# Editing a nanobody against a small Carnobacterium protein

The target was the uncharacterized 9.1 kDa protein in the BM1 immunity protein 3' region of Carnobacterium maltaromaticum, and the binder was a 121-residue nanobody (VHH).

Target sequence: MATITDLLNDLKIDLGNESLQNVLENYLEELEQANAAVPIILGRMNIDISTAIRKDGVTLSEIQSKKLKELISISYIKYGY

Starting nanobody: EVQLVESGGGVVQPGGSLRLSCAASGFLSDSLNMSWVRQAPGKGPEWVSWIQLVLDFEFYADSVKGRFTISRDNSKNTLYLQMNSLRPEDTALYYCARDAPTYYGYSFDYSSQGTLVTVSS

Folding the sequences together gives this model.
């Protein structure tokens, strides 16, 4: 939990895209309030991040890409296959 | 409709290499994730690798990290898995699948039939 919020806070500070920044801020607030299970929140976040990037053609720095990749890897949940 | 057809399996010796291909008919541009999954005889499915198609982020299970590489060729609508330094425990049916996270959860909504990889000395 703290690692996820640290990544989100670091990532949102350096973003040059308002739409993506808003997505990250909204999900940071939801995670802090613990209103739903973390995997569900992160799954929705992954959808909204991908949508914002596709819509706006976001270019990320190497550092931002690494942080976002780590965040997305946490959001991926192996379902019992 | 999306169809996934994989190829490239076979029998190799330990330490050998294979490259698996997964050709998609239909739309990959709307997909978020594509995965390689394997299932060893008598065991459940094991996630091997996935690629996040919007950002081209690549992810690997610890058991294959450093030996397997996922990639894609958008012009051919094809996903690849390069498998190096193969071990007998890599023996399994390998298939590709599309992961489609939704607001309600996460599921594979399309998968291929599978190609057998046998690593045997």
């Amino acid at each position: 939990m703290a690692t996820i919020t640290d990544l989100l806070n670091d990532l949102k500070i350096d973003l040059g895209n308002e739409s993506l920044q808003n997505v990250l801020e909204n999900y940071l607030e939801e995670l802090e309030q613990a209103n739903a299970a973390v995997p569900i929140i992160l799954g929705r976040m992954n959808i909204d991040i991908s949508t914002a990037i596709r819509k706006d053609g976001v270019t990320l720095s190497e550092i931002q890409s690494k942080k976002l990749k780590e965040l997305i890897s946490i959001s991926y949940i192996k379902y019992g296959y | 409709e999306v169809q996934l057809v994989e190829s490239g399996g076979g029998v190799v010796q330990p330490g050998g290499s294979l490259r698996l291909s997964c050709a998609a008919s239909g739309f990959l541009s709307d997909s978020l994730n594509m995965s390689w999954v394997r299932q060893a005889p008598g065991k459940g499915p094991e996630w091997v690798s996935w690629i996040q198609l919007v950002l081209d982020f690549e992810f690997y299970a610890d058991s294959v990290k450093g030996r397997f590489t996922i990639s894609r060729d958008n012009s051919k609508n094809t996903l690849y898995l390069q498998m190096n330094s193969l071990r007998p425990e890599d023996t399994a049916l390998y298939y590709c699948a599309r992961d489609a996270p939704t607001y309600y959860g996460y599921s594979f909504d399309y998968s291929s039939q599978g190609t057998l990889v046998t690593v045997s000395s």

The site was mostly helical. There the target offered nonpolar side chains such as I47, I53, L68 and I72, hydrogen-bonding partners such as N46 and S50, and the basic residues R44, R54 and K69.

All structures and binding outcomes here were predicted by computation, and none was measured. Each candidate was made by editing the current lead, the best nanobody so far. Numbering runs sequentially along each chain and follows no antibody scheme. CDR1, CDR2 and CDR3 are the nanobody's variable loops.

## Q52N+F57I

The first candidate shortened an amide and replaced an aromatic ring with a branched chain, both in CDR2. The starting nanobody could not be placed reliably on the target, so the old residues had no known partners. The variant behaved as a compromised binder in the prediction. Its own placement was also uncertain, leaving no contacts to explain the loss.

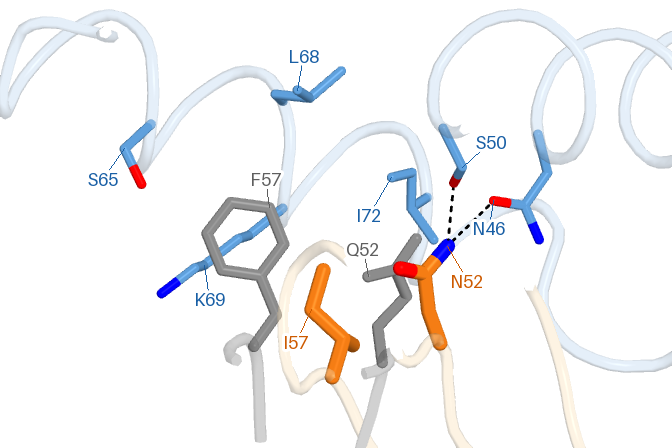
Edits F57I and Q52N with target N46, S50, S65, L68, K69 and I72, showing old side chains in gray, new ones in orange and target residues in blue. The close-ups each come from a single predicted structure, whose polar contacts are dashed; the description keeps to bonds found in a majority of the models.

## E58W+P101L

These edits exchanged a CDR2 acid for a large ring and a rigid CDR3 proline for leucine, again with the original contacts unknown. The pair was predicted to be unfavorable for binding. No dependable pose emerged, and neither edit could be blamed separately.

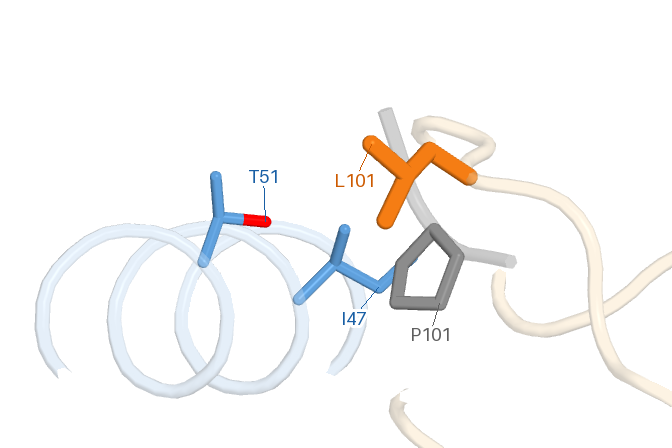
Edit P101L with target I47 and T51, the old binder superimposed on the new pose.

## W50Y

Binder W50, at the start of CDR2 and without an assigned partner, became a smaller aromatic residue. Set against the current lead, the variant was modelled as a roughly equivalent binder and was not kept. Either ring seemed tolerable in this poorly defined complex.

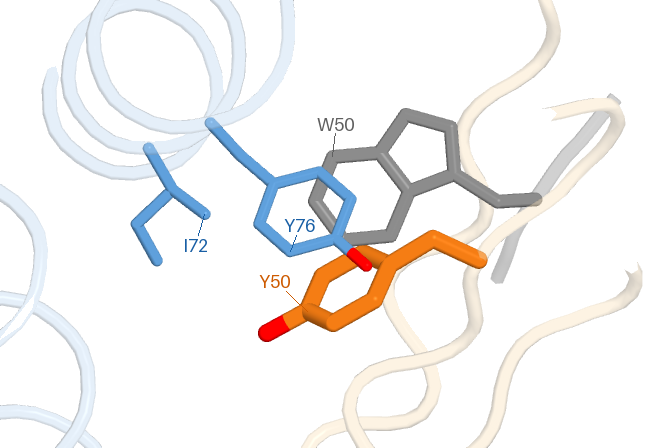
Edit W50Y with target I72 and Y76.

## N33A+Q52N+P101V

This candidate removed a CDR1 amide, shortened the CDR2 amide and put valine in place of the CDR3 proline. None of the old residues had established contacts. When the edits were introduced, the computed complex was weaker. Its geometry stayed unresolved, as did the cause.

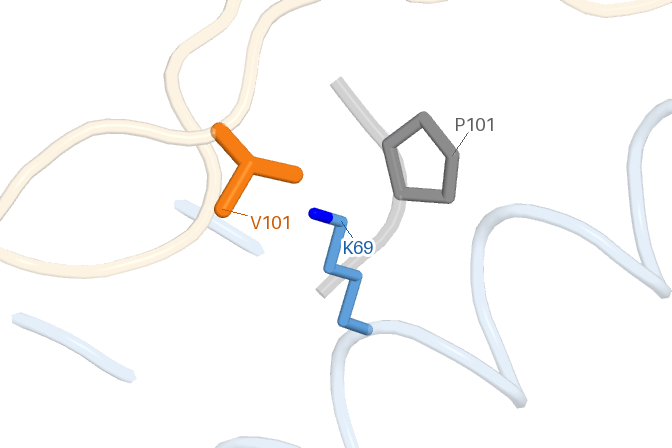
Edit P101V with target K69, the old binder superimposed on the new pose.

## W50V+G105Y+Y106I

Here binder positions 50 and 106 lost their rings, while a flexible CDR3 glycine gained one. Their earlier partners were unknown. Computed against the current lead, the outcome was about flat for binding, and the edits were dropped. They may have mattered little or offset one another, but the pose was too uncertain to tell.

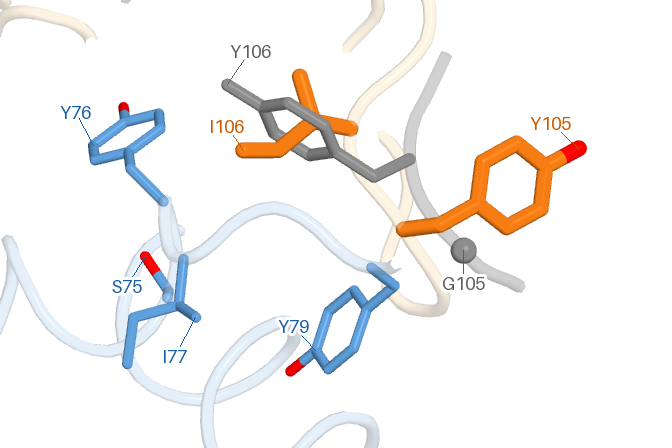
Edits Y106I and G105Y with target S75, Y76, I77 and Y79.

## F57L

Binder F57, still without defined contacts, became leucine, which is nonpolar but lacks a ring. The variant behaved as a poorer binder in the model and found no reliable placement. Because this edit stood alone, it suggested that the size or flat shape of phenylalanine mattered here.

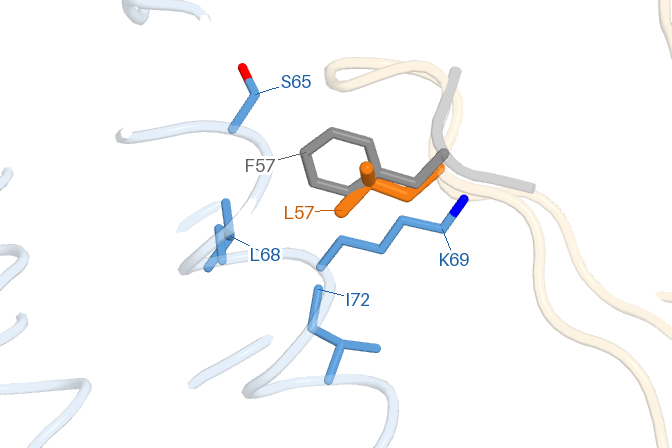
Edit F57L with target S65, L68, K69 and I72.

## Y106W

This edit enlarged a CDR3 aromatic residue whose partners were undetermined. It was predicted to be essentially neutral for binding, so the starting design remained the current lead. The pose was again unclear, and extra ring surface apparently offered no advantage.

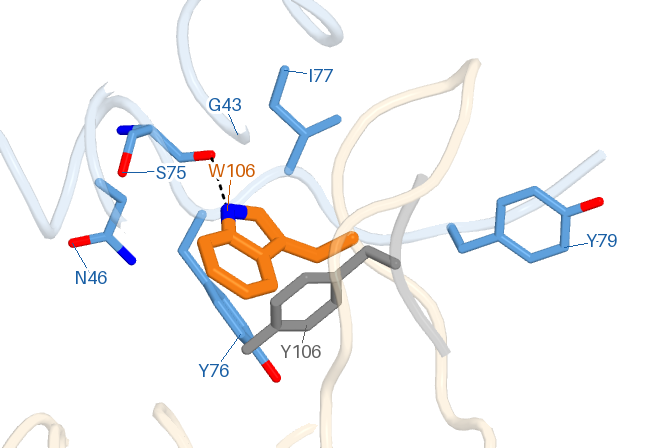
Edit Y106W with target G43, N46, S75, Y76, I77 and Y79.

## V54T+D99I+Y103W

This candidate added a hydroxyl in CDR2, and removed a charge and enlarged a ring in CDR3, all at positions with no assigned contacts. Set against the current lead, it was a weaker predicted binder. Without a trustworthy pose, the loss could not be traced to any one edit.

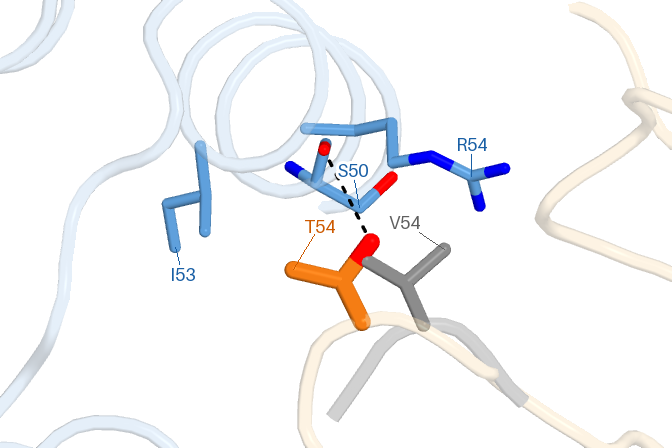
Edit V54T with target S50, I53 and R54.

## S31W+P101V

A small CDR1 serine became tryptophan, and the CDR3 proline again became valine. Neither old residue had a known partner. When these edits were introduced, the modelled complex was slightly tighter, and this candidate became the current lead.

Contacts could now be read. Binder W31 made a backbone hydrogen bond with target R54, and binder V101 rested against target I47, a natural pairing of branched nonpolar side chains. Both may have helped seat the loops, but neither edit was tested alone, and P101V had also appeared in a losing combination.

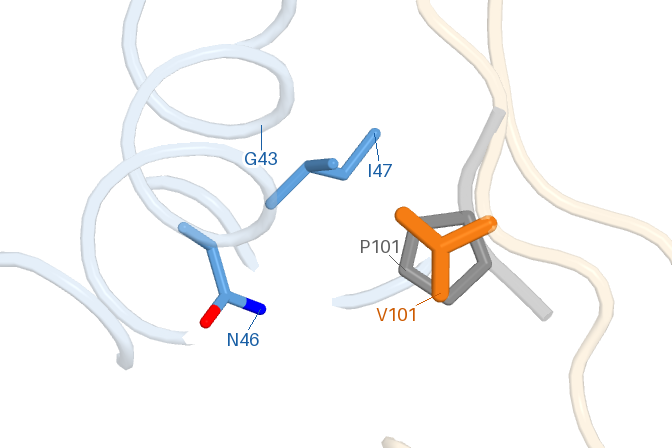
Edit P101V with target G43, N46 and I47.

## F57T+D109M

In the current lead, binder F57 lay against target S65, L68, K69 and I72, while binder D109 in CDR3 had no persistent contact. They became threonine and methionine, respectively. The computed outcome was negative for binding, and the nanobody no longer had a well-defined position.

A small polar residue probably could not cover the helical surface as the ring had. D109M may have contributed, but this reading agreed with the earlier candidates carrying leucine or isoleucine at position 57.

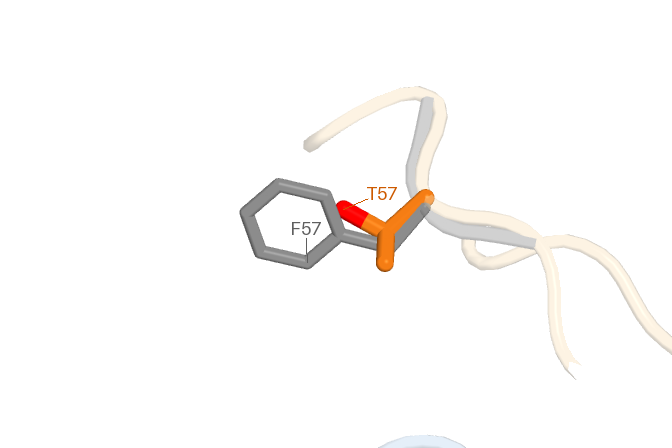
Edit F57T, the old binder superimposed on the new pose, with no target residue near enough to draw.

## Q52N+V101P+Y103R

Binder Q52 had hydrogen-bonded to target N46 and S50, and binder V101 had touched target I47. Binder Y103 had leaned on target R44 and I47 and hydrogen-bonded to target D48. With a shorter amide, a restored proline and an arginine in their places, the variant behaved as a probably compromised binder in the prediction.

Its new contacts could not be assigned. Lost packing around target I47, or a positive charge brought near target R44, would be plausible causes.

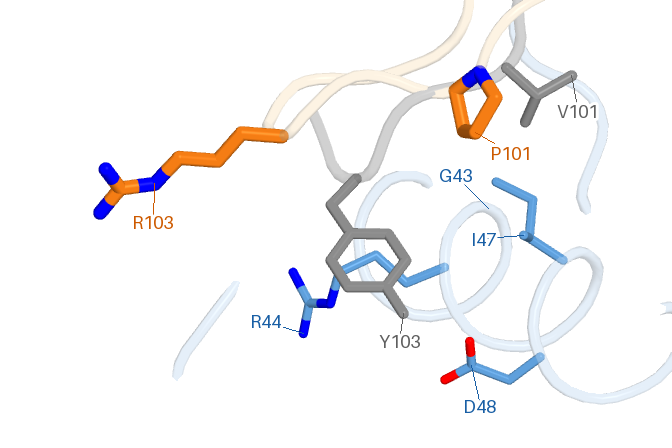
Edits Y103R and V101P with target G43, R44, I47 and D48.

## L32V+Q52N+D99I

This candidate shortened binder L32 in CDR1, which had touched target I47, and binder Q52, which had bonded to target N46 and S50. It also made binder D99, which had no lasting target contact, nonpolar. The combination was predicted to be strongly favorable for binding and became the current lead.

Binder V32 now met both target I47 and S50, while binder N52 kept the hydrogen bonds. Binder I99 still had no steady partner on the target, and the unedited binder Y106 gained contact with target I40. Shorter side chains may have let the helix fit more snugly, and I99 may have reshaped CDR3. The credit could not be divided, however, and both Q52N and D99I had featured in losing candidates.

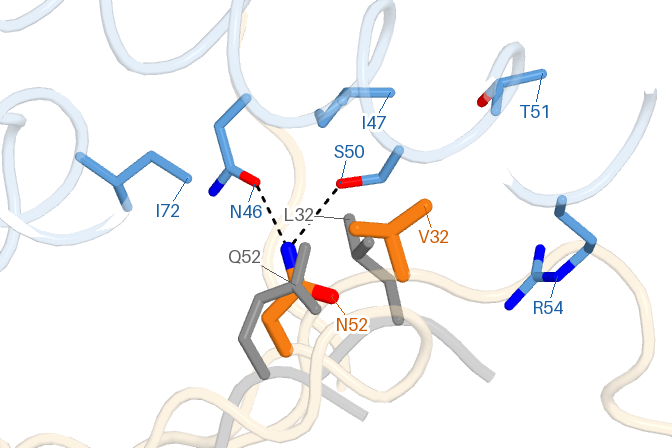
Edits L32V and Q52N with target N46, I47, S50, T51, R54 and I72.

## N33V

Binder N33 in CDR1 had hydrogen-bonded to target N46, something the side chain of its replacement, valine, cannot do. Set against the current lead, the variant was a stronger predicted binder and was carried forward.

Binder V33 only grazed target N46 and I47. Elsewhere, binder T102 gained a backbone hydrogen bond with target R44, while binder Y106 lost its contact with target I40. The gain belonged to this single edit, but its cause may have been indirect, through a shift in CDR3. The old hydrogen bond may also have failed to repay the cost of taking an amide out of water.

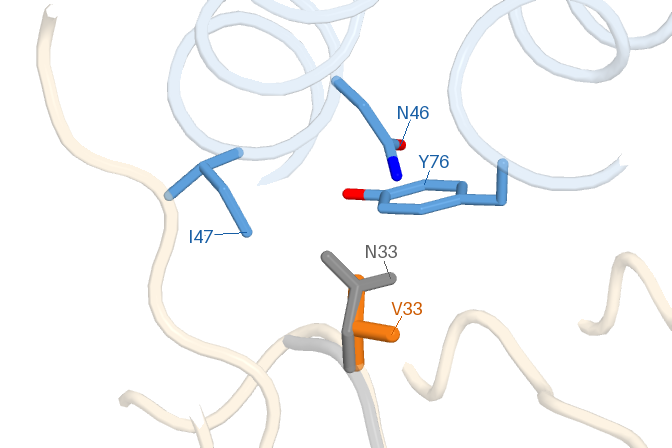
Edit N33V with target N46, I47 and Y76.

## V54E+V101L+F108L

Binder V54 had nestled against target S50, I53 and R54, binder V101 against target G43, R44 and I47, and binder F108 against target Y81. When glutamate and two leucines were introduced, the predicted complex was far weaker, and the candidate was set aside.

The nanobody adopted a different pose. Binder E54 formed a salt bridge with target R54 but no longer touched target I53. Binder L101 retained only target I47, and binder L108 lay against target I40 instead of Y81. The new charge pair apparently could not make up for the disturbed packing, although each edit's share was unknown.

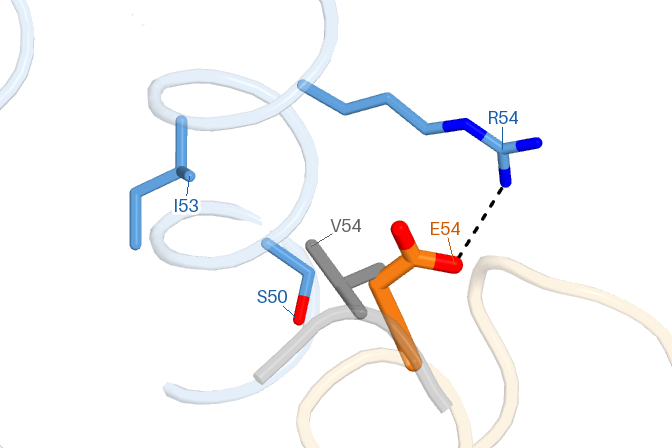
Edit V54E with target S50, I53 and R54.

## S31W+L32V+N33V+Q52N+D99I+P101V

The best design overall carried these six edits. It was predicted to bind far better than the start, with moderate confidence in its modelled interface.

Final nanobody: EVQLVESGGGVVQPGGSLRLSCAASGFLSDWVVMSWVRQAPGKGPEWVSWINLVLDFEFYADSVKGRFTISRDNSKNTLYLQMNSLRPEDTALYYCARIAVTYYGYSFDYSSQGTLVTVSS

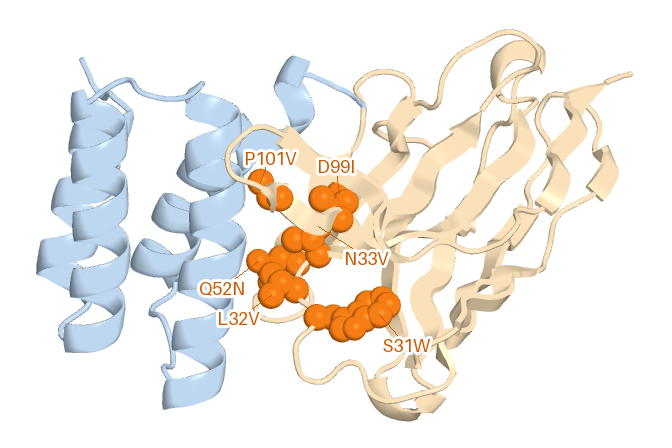
The whole final complex, with the target in pale blue, the binder in pale orange and side chains that differ from the start as orange spheres.

## What this target wants from a binder

The predictions favored compact side chains against the target's G43 to R54 stretch. Binder V32 and V101 covered target I47, binder V54 reached target I53, and valine was preferred to asparagine at binder position 33. Hydrogen bonds accompanied this packing: binder N52 engaged target N46 and S50, while backbone bonds linked binder S29 and W31 to target R54, and binder T102 to target R44.

Elsewhere, the favored design relied largely on aromatic residues. Binder W50, F57 and F59 gathered around target I72, with the clearest evidence for keeping phenylalanine at 57. Binder W47 met target Y76 and I77, binder Y103 met target E30 and R44, and binder P45 and F108 met target Y81.

The predictions argued against removing the ring at binder position 57. More tentatively, since these edits came in groups, they disfavored charge at binder 54 or 103 and leucine at binder 101 or 108. Overall, they appeared to reward close nonpolar fit more than any single hydrogen bond or salt bridge.